The target was thioredoxin from a Bacteroidota bacterium.

Target sequence: MTKNMEMEKELLATVNDYQDLIEKEDAVLIYFYNDNCAPCLSLRPKVIDLIDGQFPKIKMVLSDSLAQPEVTAHFGAFSNPTLILFFGGREYRRESKYISIPQLAQTIERPYTMLFSN

Starting minibinder sequence: SSAIEAQKRFFRIMLKFFRNLLRQGDSDESREFFDEMTEFFEEAYEEIKEALEEEGEEEFDEEELEELEELYEEIIELIRKLEEEFRRRAQ

Predicted complex (target, then binder):
Amino acid sequence: MTKNMEMEKELLATVNDYQDLIEKEDAVLIYFYNDNCAPCLSLRPKVIDLIDGQFPKIKMVLSDSLAQPEVTAHFGAFSNPTLILFFGGREYRRESKYISIPQLAQTIERPYTMLFSN
Amino acid sequence: SSAIEAQKRFFRIMLKFFRNLLRQGDSDESREFFDEMTEFFEEAYEEIKEALEEEGEEEFDEEELEELEELYEEIIELIRKLEEEFRRRAQ
Repeated sequence: MTKNMEMEKELLATVNDYQDLIEKEDAVLIYFYNDNCAPCLSLRPKVIDLIDGQFPKIKMVLSDSLAQPEVTAHFGAFSNPTLILFFGGREYRRESKYISIPQLAQTIERPYTMLFSN
Repeated sequence: SSAIEAQKRFFRIMLKFFRNLLRQGDSDESREFFDEMTEFFEEAYEEIKEALEEEGEEEFDEEELEELEELYEEIIELIRKLEEEFRRRAQ
């Protein structure tokens, strides 16, 4: 039985913490959610399973969009859920609201393979 | 210097994308990804240029700027090679 990794993904504290991570890691995904967003909560474990299972070199972190309003404002993540994918410290893609796991996997696969597979 | 270091890291990521794309060879998927990565690089490069100009080039170590320029030139050479590769096979 694999452990559900949703409980082990970090929430960082400050905008600078998220910026430092983005600039330090080759690939980062930030998932914005809140407890009043049922679609966010339903989707969150599926995104975690996708990243951990298929794209384990992506560093995934979470942000609570209501509890961390400065982070939300900084990234312009005003829709929930929002996820933002960074490569090399730069935003590559973002998805909001109606996120398809198969489509997300397709979006990630090419840059991920080109960056990490050898 | 930390600003230049971040830009060098981004350029190294772009080098990985283009080197691996060149190794993978020509396909409809490779051409589409090449276009996406080139656009990604060009948009970021314009932002980097503007940031460096706003701070003034004398605010940065010449060796750091030279290293960044060397990475840029390598990226441009890979893009040129990929353009030639895709042109040769496009018919």

All structures and outcomes described here were predicted by computation, and none was measured experimentally.

## Variant 1: Q7F+N20Y

In binder helix 1, Q7 hydrogen-bonded to target R90, and N20 to the backbone of target M114. The Q7F+N20Y variant probably bound less strongly, by prediction, than the starting design, which remained the current lead. F7 only grazed target R90, while Y20 rested against target T113 and M114. Losing either hydrogen bond may have been responsible.

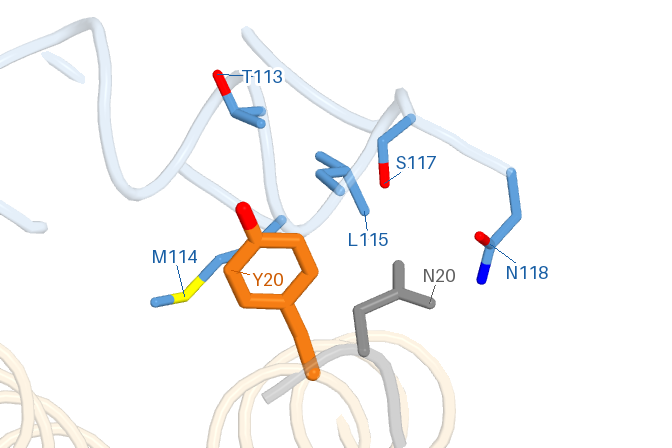
N20Y near target T113, M114 and S117, with the old side chain gray, the new one orange and target residues blue. Each close-up shows one of several predicted models, with close polar atoms joined by dashes; the text counts only contacts that most of the models share.

## Variant 2: K16Y

K16, in binder helix 1, lay against target L115. The predicted effect of K16Y on binding, judged against the current lead, was a large reduction. Tyrosine touched both target M114 and L115, while binder Q24 left M114 to hydrogen-bond with target R110. The position may suit a flexible, positive side chain better than a ring.

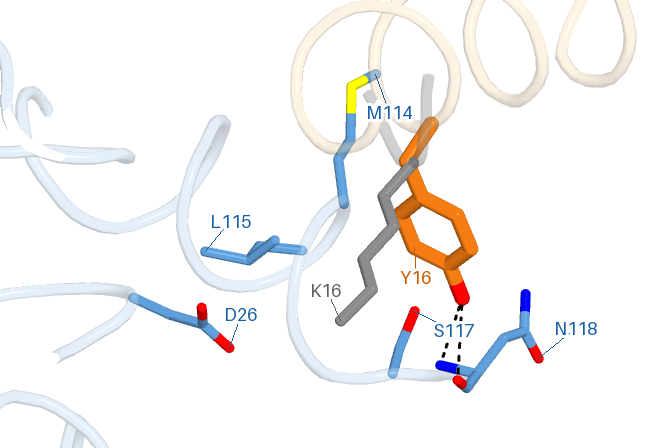
K16Y beside target D26, M114 and L115.

## Variant 3: F17I

F17, in binder helix 1, contacted a hydrophobic patch of target F87, P111, M114 and L115. The F17I variant's modelled engagement with the target likely intensified, and it became the current lead. Isoleucine reached only M114 and L115 of that patch, and binder S30 gained a hydrogen bond to target R110. The smaller side chain perhaps let the helices settle more comfortably.

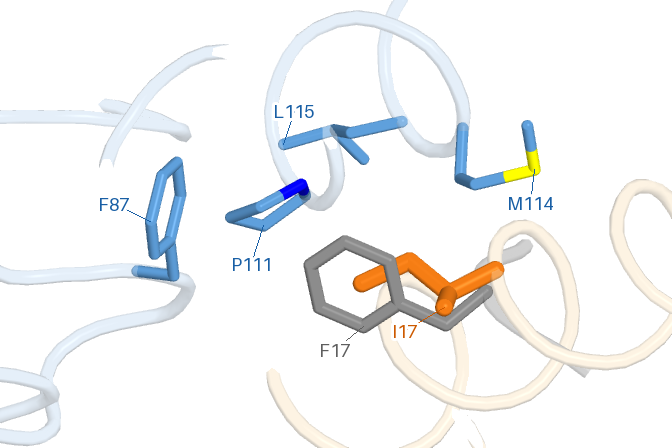
F17I with target F87, P111, M114 and L115.

## Variant 4: R9A+I13M

In binder helix 1, R9 hydrogen-bonded to the target backbone from E23 to E25 and formed a salt bridge with D26, while I13 touched target D26, G88 and L115. In the computational screen, R9A+I13M was predicted to weaken binding. A9 held no lasting contact, and M13 exchanged target D26 for F87. Removing the arginine's interactions without compensation was a plausible cause, although neither replacement was isolated.

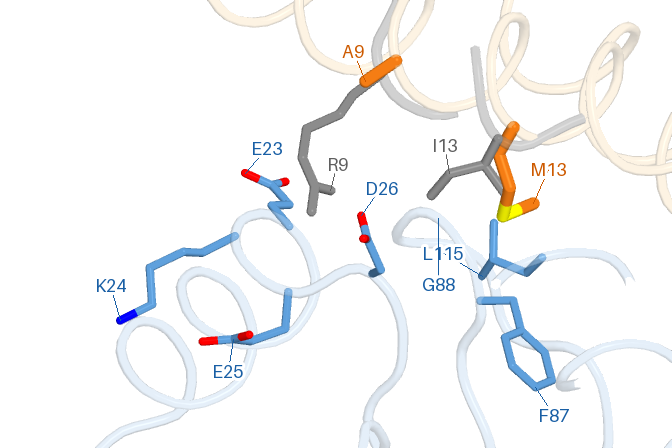
R9A+I13M with target E23 to D26, F87, G88 and L115.

## Variant 5: E54A

E54, in binder helix 2, had no persistent contact with the target. Predicted affinity for E54A showed no real departure from the current lead, which was retained. Alanine likewise stayed clear of the interface, probably explaining the tolerance, even though the bond from binder S30 to target R110 disappeared.

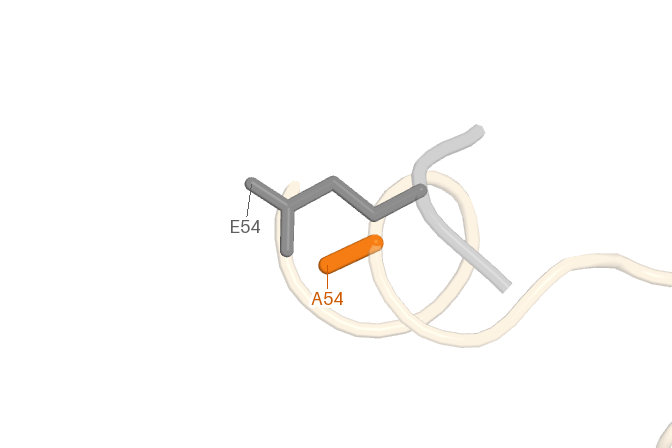
E54A, with no target residue near enough to be drawn.

## Variant 6: E36G+F40W

In binder helix 2, E36 hydrogen-bonded to target Y92 and paired with R93, while F40 lay along target strand residues R90 to Y92. With E36G+F40W, the binder was predicted to bind about as well as before, and the pair was not kept. G36 lost both interactions, whereas W40 added target F87 and a hydrogen bond to the E91 backbone. A gain may have offset a loss, or both may have mattered little.

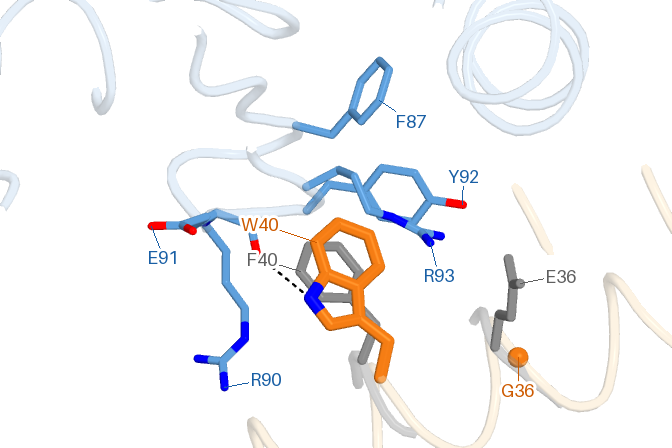
E36G+F40W beside target F87 and R90 to R93.

## Variant 7: F33W

F33, in binder helix 2, nestled against target R110, P111 and M114. According to the model, the F33W variant probably bound far less strongly. Tryptophan touched target Y92 instead of M114, and binder R9, S30 and F40 each lost an interaction. The larger ring seemed to disturb the fit well beyond its own site.

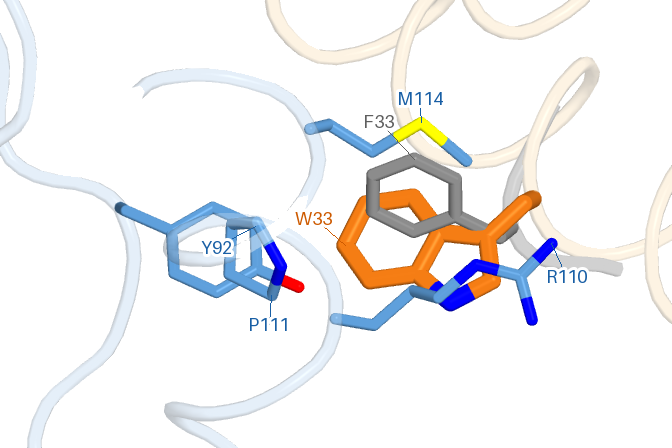
F33W among target Y92, R110, P111 and M114.

## Variant 8: M37L

M37, in binder helix 2, leaned on target Y92. The computed effect of M37L on binding was essentially neutral, and the current lead stood. Leucine lost that contact, and binder E36 lost its hydrogen bond to the same tyrosine, suggesting that neither interaction was essential.

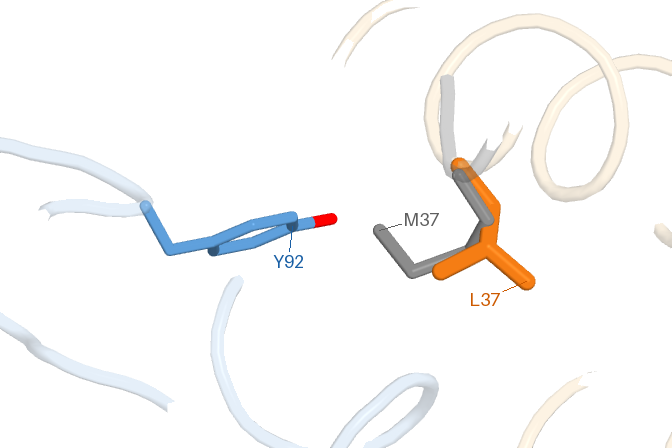
M37L next to target Y92.

## Variant 9: R9P+N20F

Binder R9 engaged target E23 to D26, and binder N20 hydrogen-bonded to target S117 and the M114 backbone. The R9P+N20F variant's predicted engagement likely faded sharply. P9 made no stable contact, F20 touched target M114 without either bond, and binder K16 and I17 left target L115. Proline, which lacks a backbone hydrogen-bond donor, may have compounded these losses by distorting helix 1.

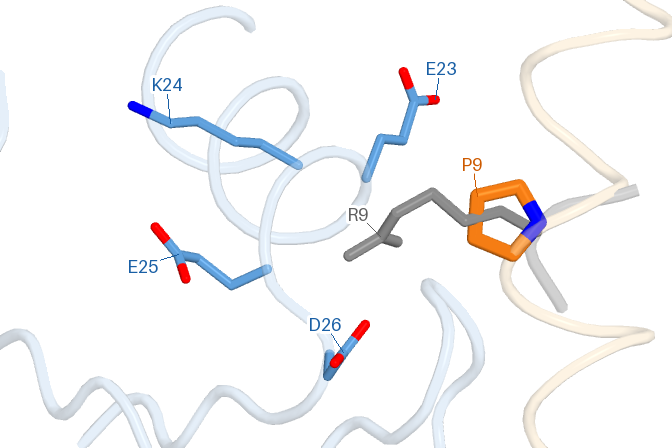
R9P opposite target E23 to D26.

## Variant 10: N20I

Binder N20, with its bonds to target M114 and S117, was next replaced alone. N20I was predicted to weaken binding. Isoleucine still touched target M114, but its side chain could not form hydrogen bonds. Binder K16 gained a bond to the target S117 backbone, while binder R9 and I17 lost contacts. Hydrophobic contact apparently could not substitute for the asparagine amide.

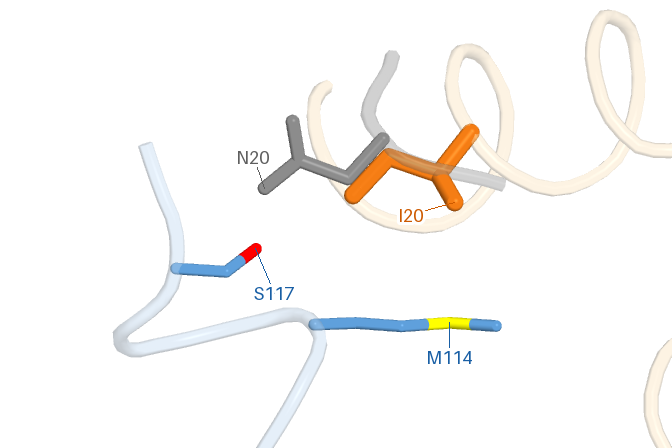
N20I with target M114 and S117.

## Variant 11: R9L+I13V

Binder R9 formed a polar network with target E23 to D26, and binder I13 sat against target D26, G88 and L115. Predicted affinity for R9L+I13V improved over the current lead, and both replacements were carried forward alongside F17I. L9 rested on target E23, K24 and G88, and V13 added target F87. Binder A6 also reached target E23, and binder K16 formed a salt bridge with target D26. Compact nonpolar side chains may have allowed a closer fit, although their contributions could not be separated.

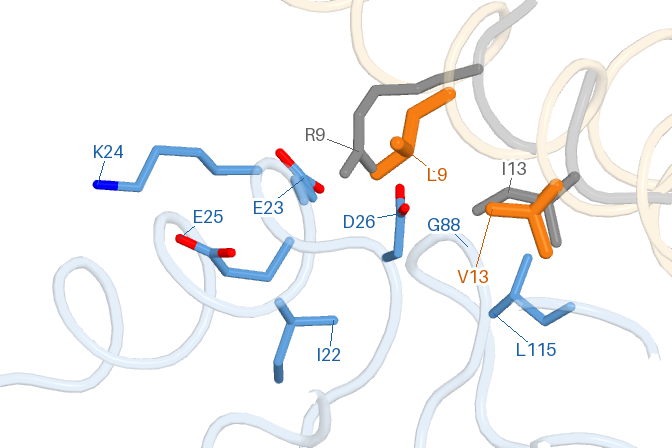
R9L+I13V beside target I22 to D26, G88 and L115.

## Variant 12: E5R+I48M

E5, in binder helix 1, had no steady partner, and I48, in helix 2, only brushed target R90. As for E5R+I48M, the modelled binder ended up binding about as well as before, and neither replacement was adopted. R5 skimmed target E23 and M48 held no contact, so both positions appeared peripheral.

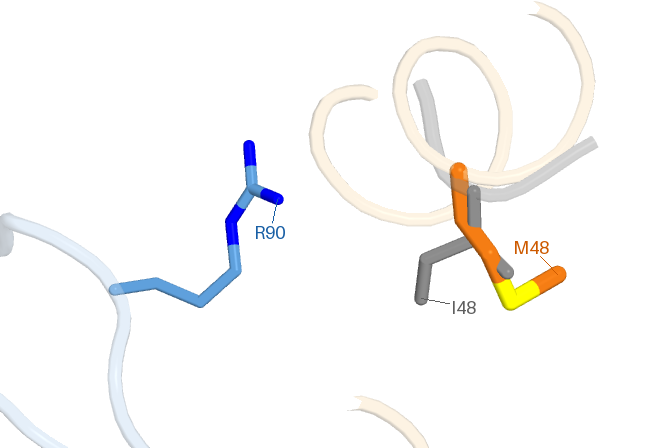
I48M near target R90.

## Variant 13: V13T+N20H

Binder V13 touched target D26, F87, G88 and L115, while binder N20 bonded to the target backbone at M114 and S117. The V13T+N20H variant was expected to bind much less strongly. T13 kept only target G88 and L115, H20 lost both bonds, and the salt bridge of binder K16 broke. Placing a hydroxyl against the hydrophobic patch may have added to the cost of the missing bonds.

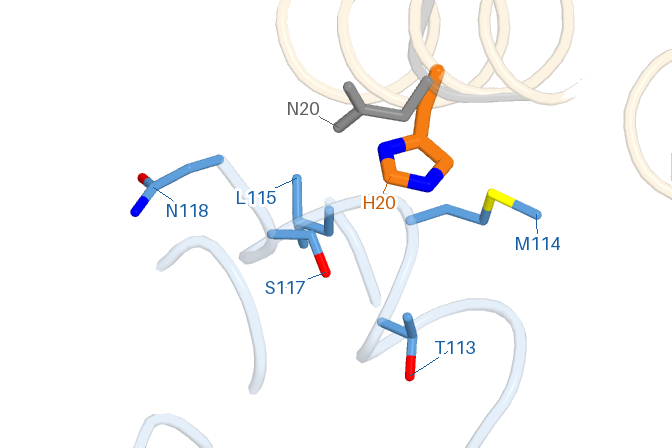
N20H beside target M114, L115 and S117.

## Variant 14: K16R+N20D

Binder K16 paired with target D26 and touched L115, one helical turn from the two backbone bonds made by binder N20. The computed effect of K16R+N20D on binding was a reduction. R16 preserved the lysine's contacts, and D20 hydrogen-bonded to target S117 but lost the backbone bonds. Aspartate's inability to donate to a backbone carbonyl offered a likely explanation, without excluding a cost from arginine.

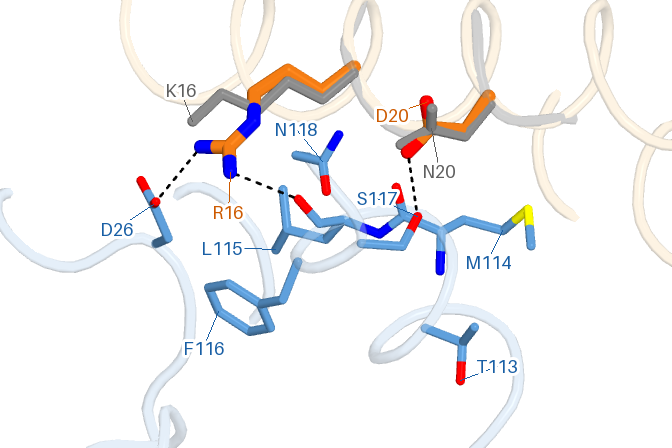
K16R+N20D with target D26, M114, L115 and S117.

## Variant 15: N20F+E29D

Binder N20 held the target backbone at M114 and S117, whereas E29, in binder helix 2, scarcely reached target R110. The N20F+E29D variant's engagement likely faded in the model. D29 gained a salt bridge with target R110, and F20 touched the asparagine's partners without hydrogen bonding. The new charge pair apparently did not repay that loss.

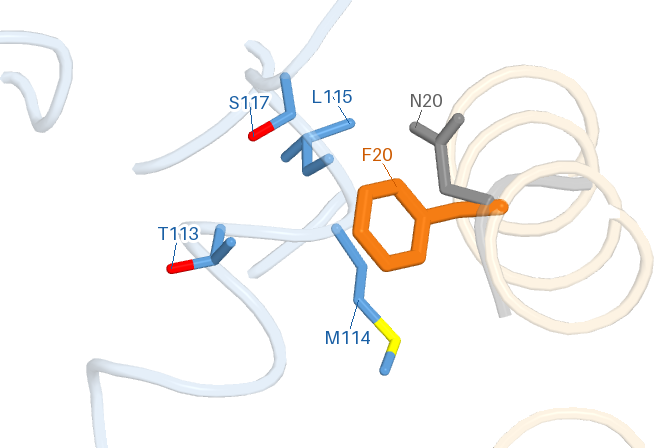
N20F near target T113, M114, L115 and S117.

## Variant 16: F33Y

Binder F33 still lay against target R110, P111 and M114. In the screen, F33Y was predicted to weaken binding greatly. Tyrosine kept all three partners and binder E29 gained contact with target R110, so the contacts did not explain the result. One possibility was the cost of burying a hydroxyl without a bonding partner.

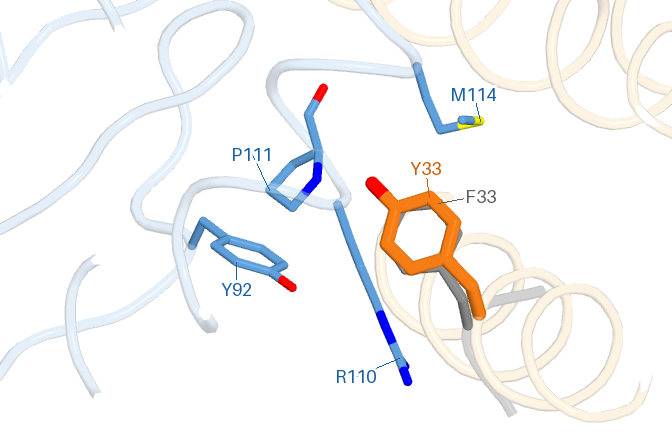
F33Y among target Y92, R110, P111 and M114.

## Variant 17: F10G+F40W

F10, in binder helix 1, covered target G88 and R90, and binder F40 lay along target R90 to Y92. Predicted affinity for F10G+F40W showed a steep decline from the current lead. G10 made only a backbone hydrogen bond to target G88, and W40 exchanged target E91 for F87. Because F40W had been tolerated alongside E36G, suspicion fell on F10G, which removed a ring and probably loosened the helix.

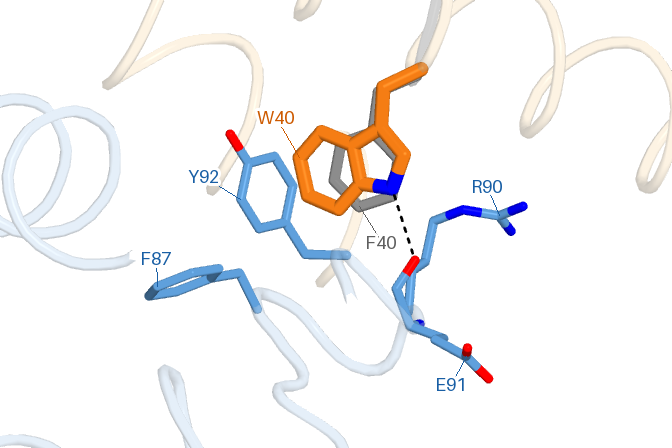
F40W with target F87 and R90 to Y92.

## Variant 18: L9Y+I48M

Binder L9 contacted target E23, K24 and G88, while binder I48 grazed target R90. With L9Y+I48M, the binder ended up with weaker predicted binding. Y9 added hydrogen bonds to target E25 and D26, and M48 made no lasting contact. However, binder A6 lost target E23, and binder V13 lost target D26 and F87. Since I48M had seemed harmless earlier, the tyrosine probably gained its contacts at its neighbours' expense.

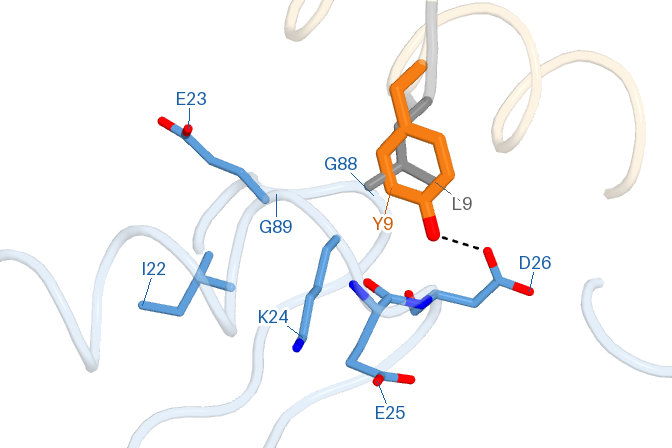
L9Y beside target I22 to D26, G88 and G89.

## Variant 19: I17R+Q24I

In binder helix 1, I17 rested on target M114 and L115, and Q24 lightly touched target M114 and S117. By prediction, the I17R+Q24I variant probably bound far less strongly. The model could not place it reliably on the target, leaving its contacts unknown. A charge directed into the hydrophobic patch was a plausible cause, although Q24I could have contributed.

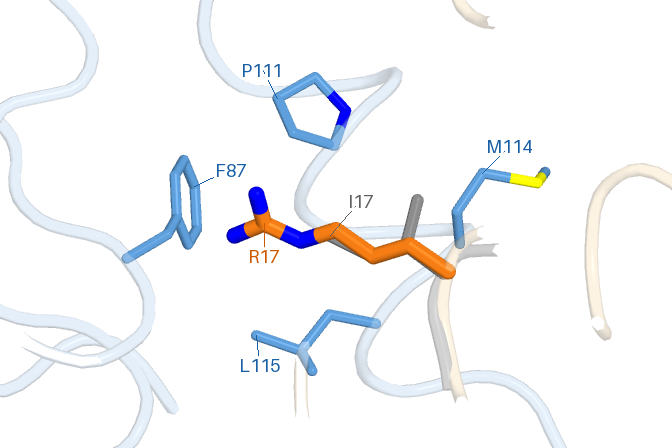
I17R laid onto the earlier design's pose, with target F87, P111, M114 and L115.

## The resulting design and the target's preferences

The best design overall carried R9L+I13V+F17I. It was predicted to bind better than the starting design, and its interface was modelled with confidence.

Final sequence: SSAIEAQKLFFRVMLKIFRNLLRQGDSDESREFFDEMTEFFEEAYEEIKEALEEEGEEEFDEEELEELEELYEEIIELIRKLEEEFRRRAQ

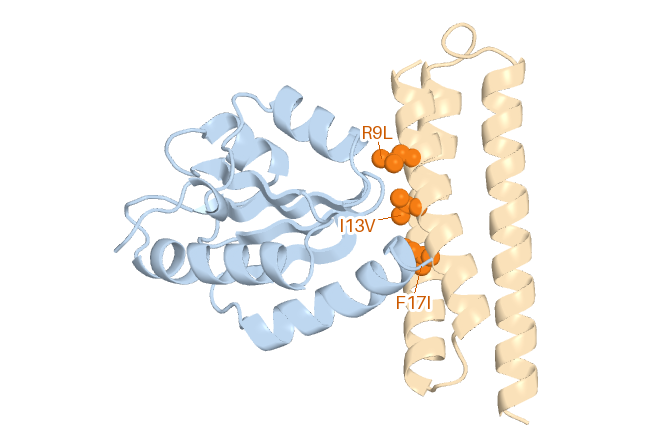
The final complex, with the target pale blue, the binder pale orange and the side chains of R9L+I13V+F17I as orange spheres.

On binder helix 1, the predictions favored compact hydrophobic side chains: leucine at 9 together with valine at 13, facing the target surface around E23, D26 and G88, and isoleucine at 17 against target M114 and L115. They also favored keeping binder F10 over target G88 and R90, a flexible positive residue at 16 near target D26, and asparagine at 20 to bond with the target backbone. On helix 2, they favored phenylalanine at 33 against target R110, P111 and M114. An aromatic ring at binder position 40 covered the target strand, while positions 5, 36, 37, 48 and 54 appeared more permissive.

The predictions disfavored tyrosine at binder position 16, a larger or more polar ring at 33, and every variant lacking N20. Paired replacements also argued, less directly, against alanine, proline or tyrosine at 9, glycine at 10, methionine or threonine at 13, and arginine at 17. Overall, they favored side chains that fitted without displacing their neighbours over those that merely touched more of the target.